# Substitutions in a minibinder for a Nocardia carrier domain-containing protein

The target was a carrier domain-containing protein from Nocardia, and the sequence used may represent a single domain of it.

Target sequence: MPDTLPIRDYVAEFLRTHCDLEFDDIPPGATLDDLEVDSLTVLSIIVLVEKEYGLELPERRVAAARTFAELMDVLGVRIAAAP

Starting minibinder, 94 residues: SNSTLLVATVLFRSKKTGKLEVFRLAASKDDKGILGTAFLFLASDLKPKLALYRFTASPKDEIKDVAKNVIEAVAKEQGLTILKATFKFLEINN

Structure prediction before any mutation:
């Protein structure tokens, strides 16, 4: 029985607090490089989400993610399609 | 649901190739334990991920000591010399 935030909201708060990024303003196709989200930040998000939600995210997909949409897909977070 | 995040960047030199490799590690600790993940890259282009590591530890363990042990184990496994390691801590919670 989860009393925790949805993963999306947890991630959005992390991005706002630690990356100065507003989740809803990020284009889904933006590369993590364009957002200045480096591999250490990606690892931080993954570890925090895995621990908070008791998940084991697929390591190959974690390593392969290059865009915001790909990272959100790894996390199981639905995002709005580009217009 | 308070937790501590440790992040580390480690510069290695490969004994086999003589090339620089970068290791980036993140670990989170709360009262249930420690969970961490790390990537190993070539420093020259940082594009190919050479290896991925996942690890866990007891809530009684010190997160920095766990991270140091992982770094040393990776260095031994991959034939790497540790040149530099930097550690940073963040408090994470809502």

All structures here were computer models of the binder with its target, and all binding outcomes were predicted from them rather than measured.

The starting design laid its strands against a mostly helical surface. Binder L5, A26 and I92 rested on target S44, L43 and the H18/L48 pair, respectively, while binder R24 lay against target L40 and hydrogen-bonded to S39. Binder L35 covered target V47, E50 and K51, and binder F39 met target L43, V62 and A63.

Target K51 also formed a salt bridge with binder D30 and a hydrogen bond with the backbone of binder G33. At an acidic patch, binder R54 paired with target E50 and E56 and bonded to the L57 backbone, while binder L52 leaned on target E59.

## 1. K29E+G36I

With K29E+G36I, the complex was predicted to be less stable than with the starting design. Binder K29, on strand 2, had only grazed target K51, as binder G36, on strand 3, had grazed target V47. The variant could not be placed reliably, so its contacts offered no explanation. A branched side chain may have been hard to fit in place of glycine, but its effect could not be separated from the charge reversal. Neither substitution was kept.

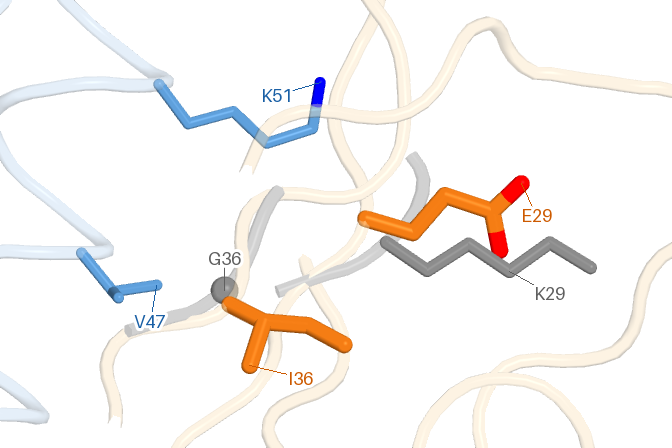
G36I and K29E overlaid on the earlier pose near target V47 and K51, with old side chains gray, new ones orange and target residues blue. Throughout, dashed lines are the polar contacts of just the one model drawn; the text counts only contacts that most of the models share.

## 2. R54K

R54K was expected to leave binding about as it was. Lysine at this strand 4 position kept the salt bridge to target E50 and lay against E59, but gave up arginine's links to E56 and the L57 backbone. Binder N94 gained a hydrogen bond to target Y10. Retaining a positive charge beside the acidic patch may have been sufficient. The starting design remained in place.

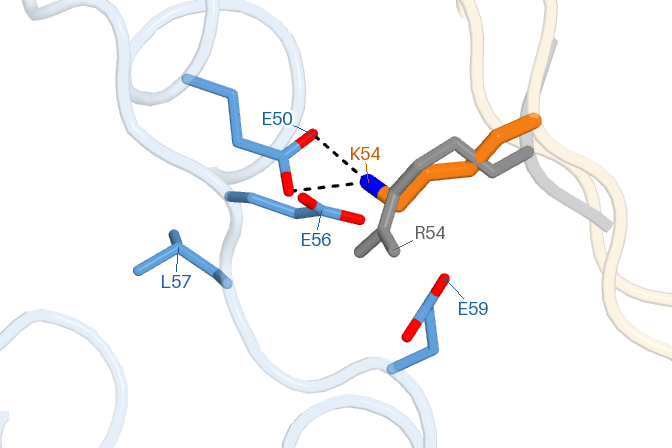
R54K with target E50, E56, L57 and E59.

## 3. L5T

L5T came out behind the starting design in the predictions. The leucine, on strand 1, had rested against target S44, and the threonine variant gave no dependable binding geometry. The shorter, more polar side chain may have covered the helix less well. Leucine was retained.

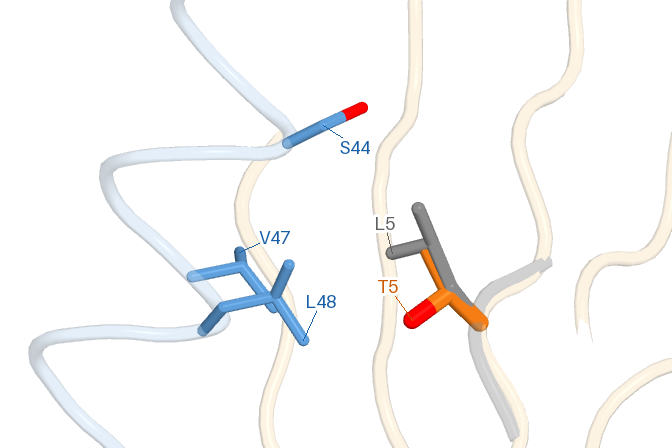
L5T superimposed on the earlier pose, beside target S44, V47 and L48.

## 4. V7Q

V7Q was predicted to be highly beneficial for binding relative to the starting design. Valine, on strand 1, had scarcely reached target L40 and S44. Glutamine packed against L40 and hydrogen-bonded to S44, suggesting that its longer stem and amide tip suited a site with neighboring nonpolar and hydroxyl groups.

Elsewhere, binder A26 gained contact with target S44, binder L52 with target R60, and binder N94 bonded to target Y10. This variant became the best design so far.

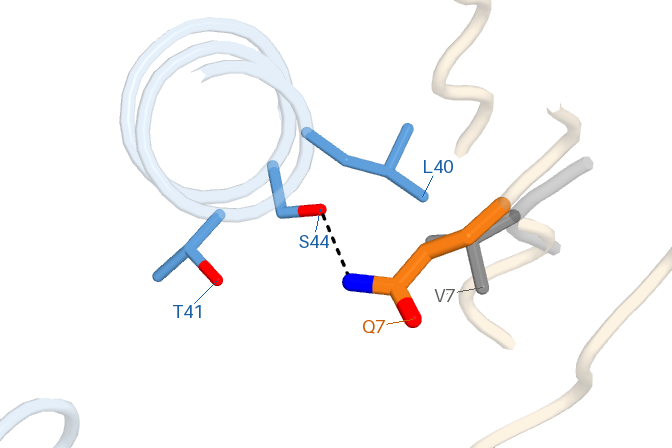
V7Q facing target L40, T41 and S44.

## 5. T37R

Added to V7Q, the T37R change seemed to help in the models. Threonine, on strand 3, had touched target L43 and hydrogen-bonded to E59. Arginine lay along target V47 and E50, formed salt bridges with E50 and E59, and bonded to the L57 backbone.

Binder R54 lost its own salt bridges to target E50 and E59, so the new arginine partly took over an existing role. The net gain plausibly came from combining charge pairing with packing along its long side chain. T37R was carried forward.

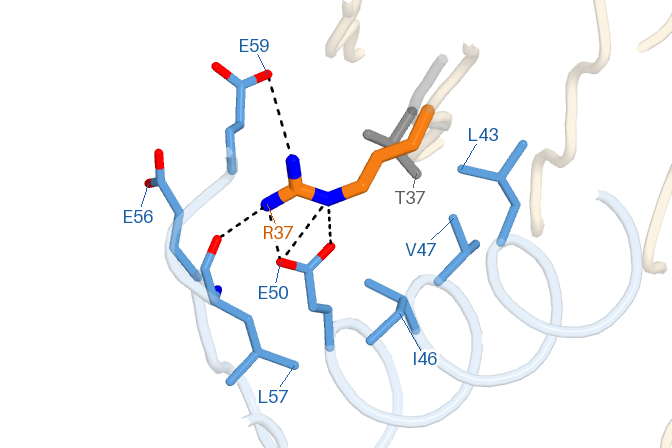
T37R among target L43, V47, E50, L57 and E59.

## 6. K49I+L90K

K49I+L90K was computed to be neutral for binding against the V7Q+T37R design. Binder loop residue 49 lost its faint contact with target A63, while lysine at binder position 90, on strand 5, rested on target H18 as leucine had. Binder L52 gained contact with target V62, and binder F39 lost contact with target A63. These small shifts may have balanced out, and the pair was not adopted.

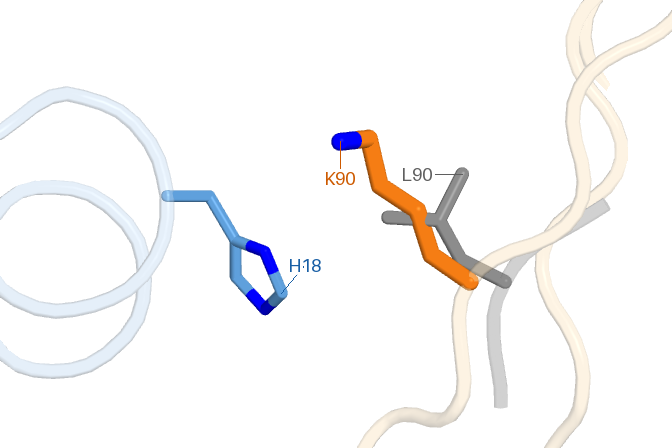
L90K next to target H18.

## 7. K29W+G33Q

Once the binder acquired K29W+G33Q, the modeled complex was far less stable than with the best design so far. Tryptophan, like the lysine before it, only skimmed target K51. Glutamine at binder position 33 lost the backbone hydrogen bond that glycine had made to that residue, although binder S3 gained a bond to it. Glycine may have allowed a backbone shape that glutamine disfavored, but neither substitution was tested alone. Both were dropped.

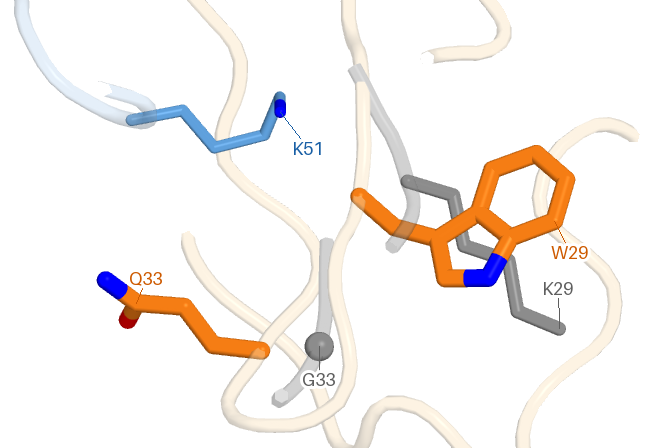
G33Q and K29W around target K51.

## 8. A26E+L52I

A26E+L52I was expected to weaken binding greatly. Binder A26, on strand 2, had sat against target L43 and S44, and binder L52, on strand 4, against target E59 and A63. No trustworthy pose emerged for the variant. Forcing a larger, charged group into alanine's place against the helix was a plausible cause, though the altered branching at position 52 could also have contributed. The pair was set aside.

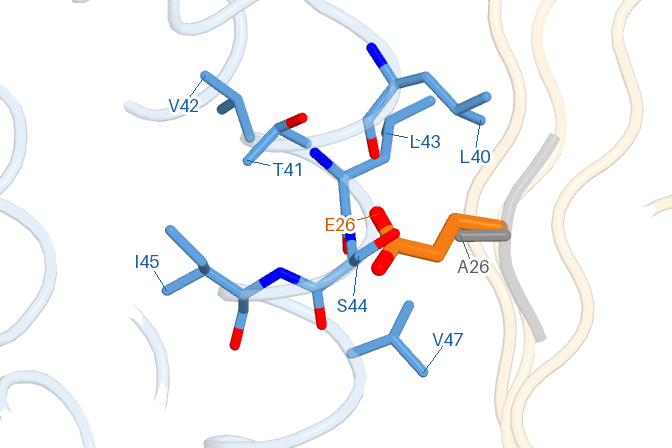
A26E placed on the earlier pose, along the target helix carrying L40, L43, S44 and V47.

## 9. P48N+L90I

The predictions put P48N+L90I ahead of the best design so far. Binder loop residue 48 had no lasting target contact as either proline or asparagine, and isoleucine at position 90 touched target H18 less than leucine had. The local contacts therefore did not explain the gain.

Farther away, binder S1 gained a hydrogen bond to target E52, and binder R37 gained packing against target I46, perhaps through a small adjustment in how the binder sat. Neither substitution could be credited alone, and both joined V7Q and T37R.

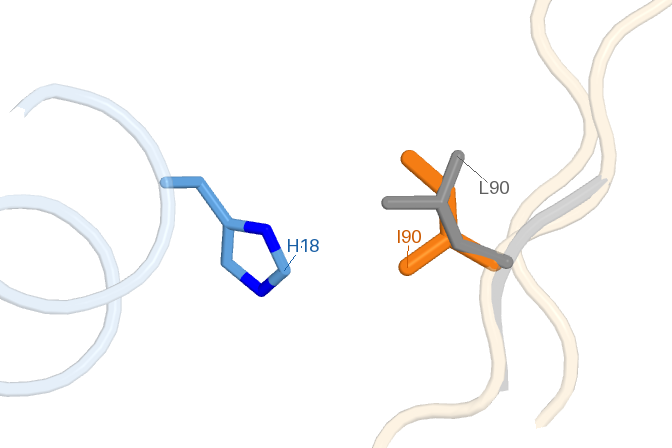
L90I beside target H18.

## 10. L35H+K47Y

Relative to that updated design, L35H+K47Y was predicted to be detrimental to binding. Binder L35, on strand 3, had covered target E50 and K51; histidine instead contacted V47 and E50 and hydrogen-bonded to E50. Tyrosine at binder loop position 47 lost the backbone bond to target R66.

Packing also disappeared between binder S28 and target K51, binder R37 and target I46, and binder F39 and target S39. The new hydrogen bond apparently did not offset these losses. Neither substitution was kept.

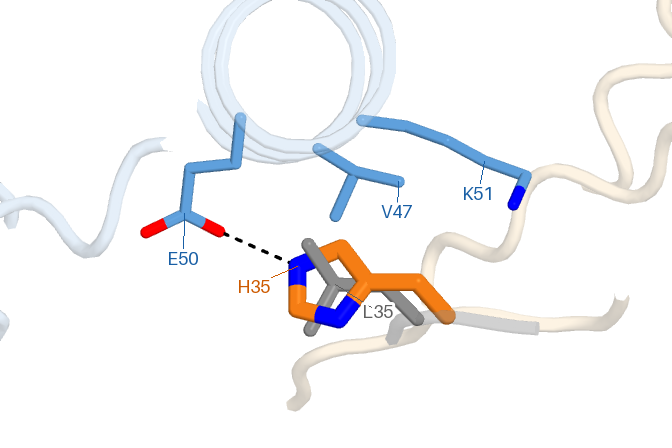
L35H with target V47, E50 and K51.

## 11. S28V

The S28V change seemed to do little to predicted binding. Serine, on strand 2, had contacted target K51, and valine extended that contact to V47 and L48. Binder N94 also settled against target E52, but binder L5 lost target L48 and binder R37 lost target I46. The added nonpolar surface appeared mainly to redistribute packing, and serine stayed.

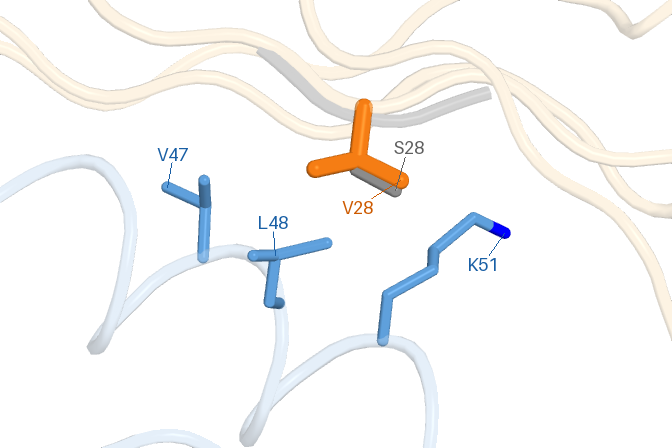
S28V near target V47, L48 and K51.

## 12. Q7D

Q7D severely hurt computed binding. Aspartate still touched target L40 and hydrogen-bonded to S44, so the contacts alone did not account for the drop. Its shorter, charged side chain may have paid a greater price for shedding water beside the leucine. Taken with the valine comparison, this suggested a preference for a neutral polar group with enough reach. Glutamine was retained.

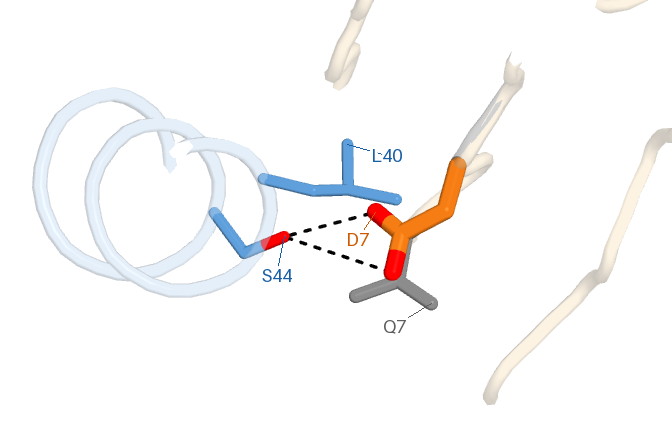
Q7D facing target L40 and S44.

## 13. D30E

With D30E, the complex was predicted to be much less stable. Glutamate at this strand 2 position still lay against target K51 but no longer formed the salt bridge. Binder R37 regained a salt bridge to target E59 while losing contact with I46, and binder R54 lost its pairing with target E56. The charge was unchanged, so the extra methylene probably put the carboxylate out of position. Aspartate stayed.

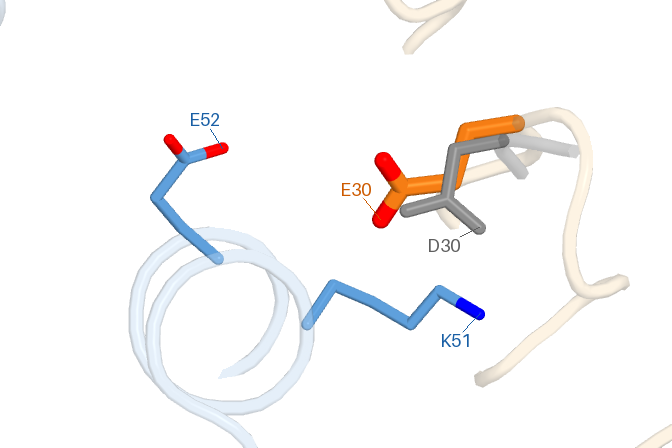
D30E beside target K51 and E52.

## 14. S3L+I34R

S3L+I34R was expected to weaken binding sharply. On strand 1, leucine packed against target L48 and K51, where serine had only brushed L48. On strand 3, arginine replaced a marginal contact with target K51 with a backbone hydrogen bond, but also brought a positive charge close to that lysine.

Binder G33 lost its bond to target K51, binder R24 its bond to target S39, and binder A26 its contact with target S44, although new contacts formed with target V47 and E52. Charge repulsion may have contributed, but neither substitution was isolated. Both were discarded.

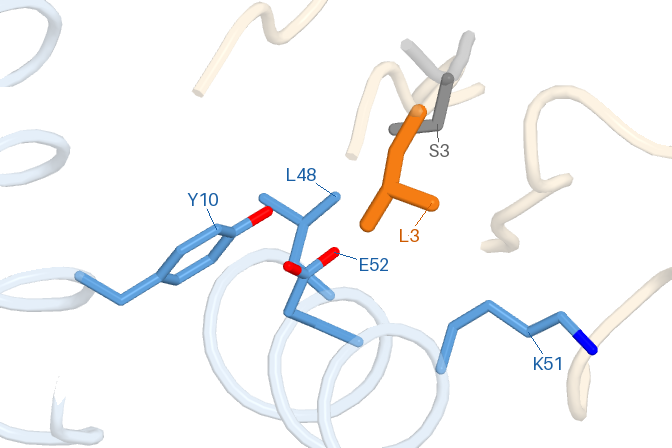
S3L among target Y10, L48, K51 and E52.

## 15. A27G

A27G came out level with the best design so far in the predictions. Alanine and glycine at this strand 2 position both made only glancing contact with target V47, suggesting that the methyl group added little to the interface. Binder K47 lost its backbone bond to target R66 without evident cost. The substitution was not carried forward.

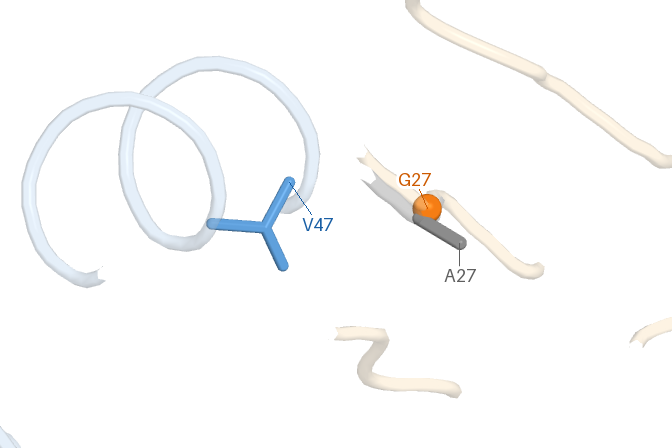
A27G near target V47.

## 16. L25I+A27I

L25I+A27I was likely neutral for binding, according to the models. Before and after, binder residue 25 was only just in contact with target L40 and L43, and binder residue 27 with target V47. Side chains alternate sides along a strand, so these neighbors of binder A26 probably pointed away from the target. The best design so far was unchanged.

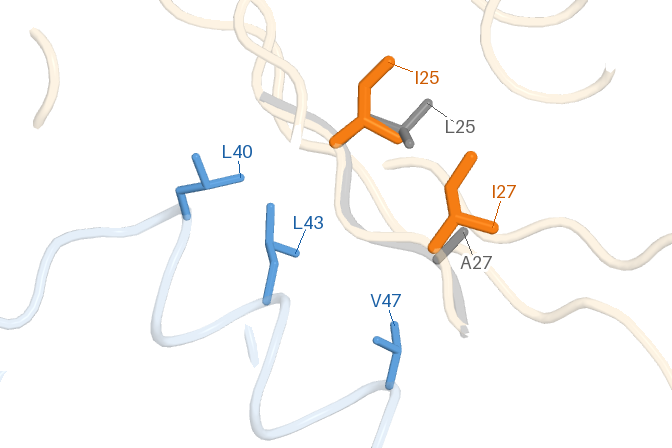
L25I and A27I with target L40, L43 and V47.

## 17. D30E+K47W

The D30E+K47W change seemed to hurt predicted binding badly. Tryptophan in the binder loop preserved the backbone bond to target R66 and added packing against L32, V42 and R66. However, binder E30 again lacked the salt bridge to target K51. Hydrogen bonds from binder S1 and R24 to target E52 and S39, respectively, also disappeared, as did packing of binder N94 on target Y10.

D30E alone had already caused a large drop, so the tryptophan did not rescue it, and its own effect remained unknown. The pair was not kept.

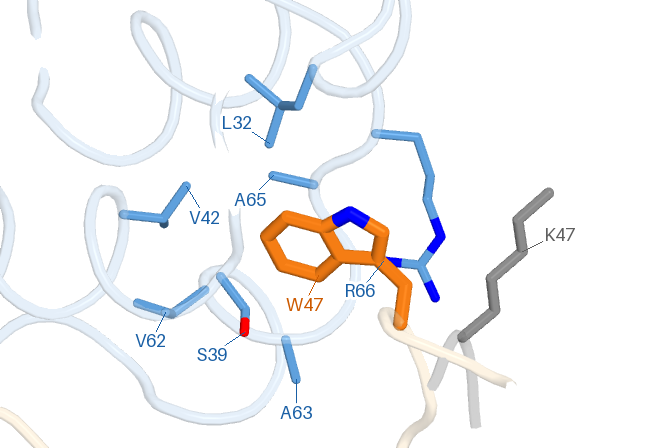
K47W among target L32, V42, V62 and R66.

## The best design and what the target favored

The best design overall carried V7Q+T37R+P48N+L90I. It was predicted to bind far better than the start, and its interface was modeled with confidence.

Final sequence: SNSTLLQATVLFRSKKTGKLEVFRLAASKDDKGILGRAFLFLASDLKNKLALYRFTASPKDEIKDVAKNVIEAVAKEQGLTILKATFKFIEINN

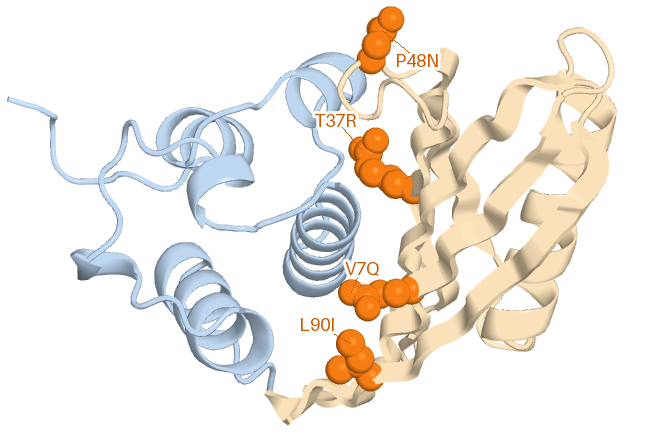
The whole final complex, with the target pale blue, the binder pale orange and side chains that differ from the start shown as orange spheres.

Along the target helix bearing L40, L43 and S44, the predictions favored glutamine at binder position 7, strongly preferred to valine or aspartate, and leucine over threonine at position 5. The best model also kept a small alanine at 26, nonpolar side chains at 35, 39 and 92, and an arginine at 24 that bonded to target S39, though none of these was varied alone.

At the target's acidic patch around E50, the predictions favored arginine at binder position 37, while position 54 accepted either arginine or lysine in the starting design. Target K51 was best served by aspartate at binder position 30, accompanied by the backbone bond from binder G33. Binder N48 and I90 were favored as a pair, for unclear reasons, and positions 25, 27 and 28 tolerated the substitutions tried.

The models argued most clearly against aspartate at binder position 7 and a longer acid at 30. Paired substitutions also suggested avoiding a large charged residue at 26, a positive charge at 34, and replacement of the glycines at 33 and 36. Extra contacts did not by themselves improve predicted binding, which appeared to depend more on matching each side chain's length and charge to its site.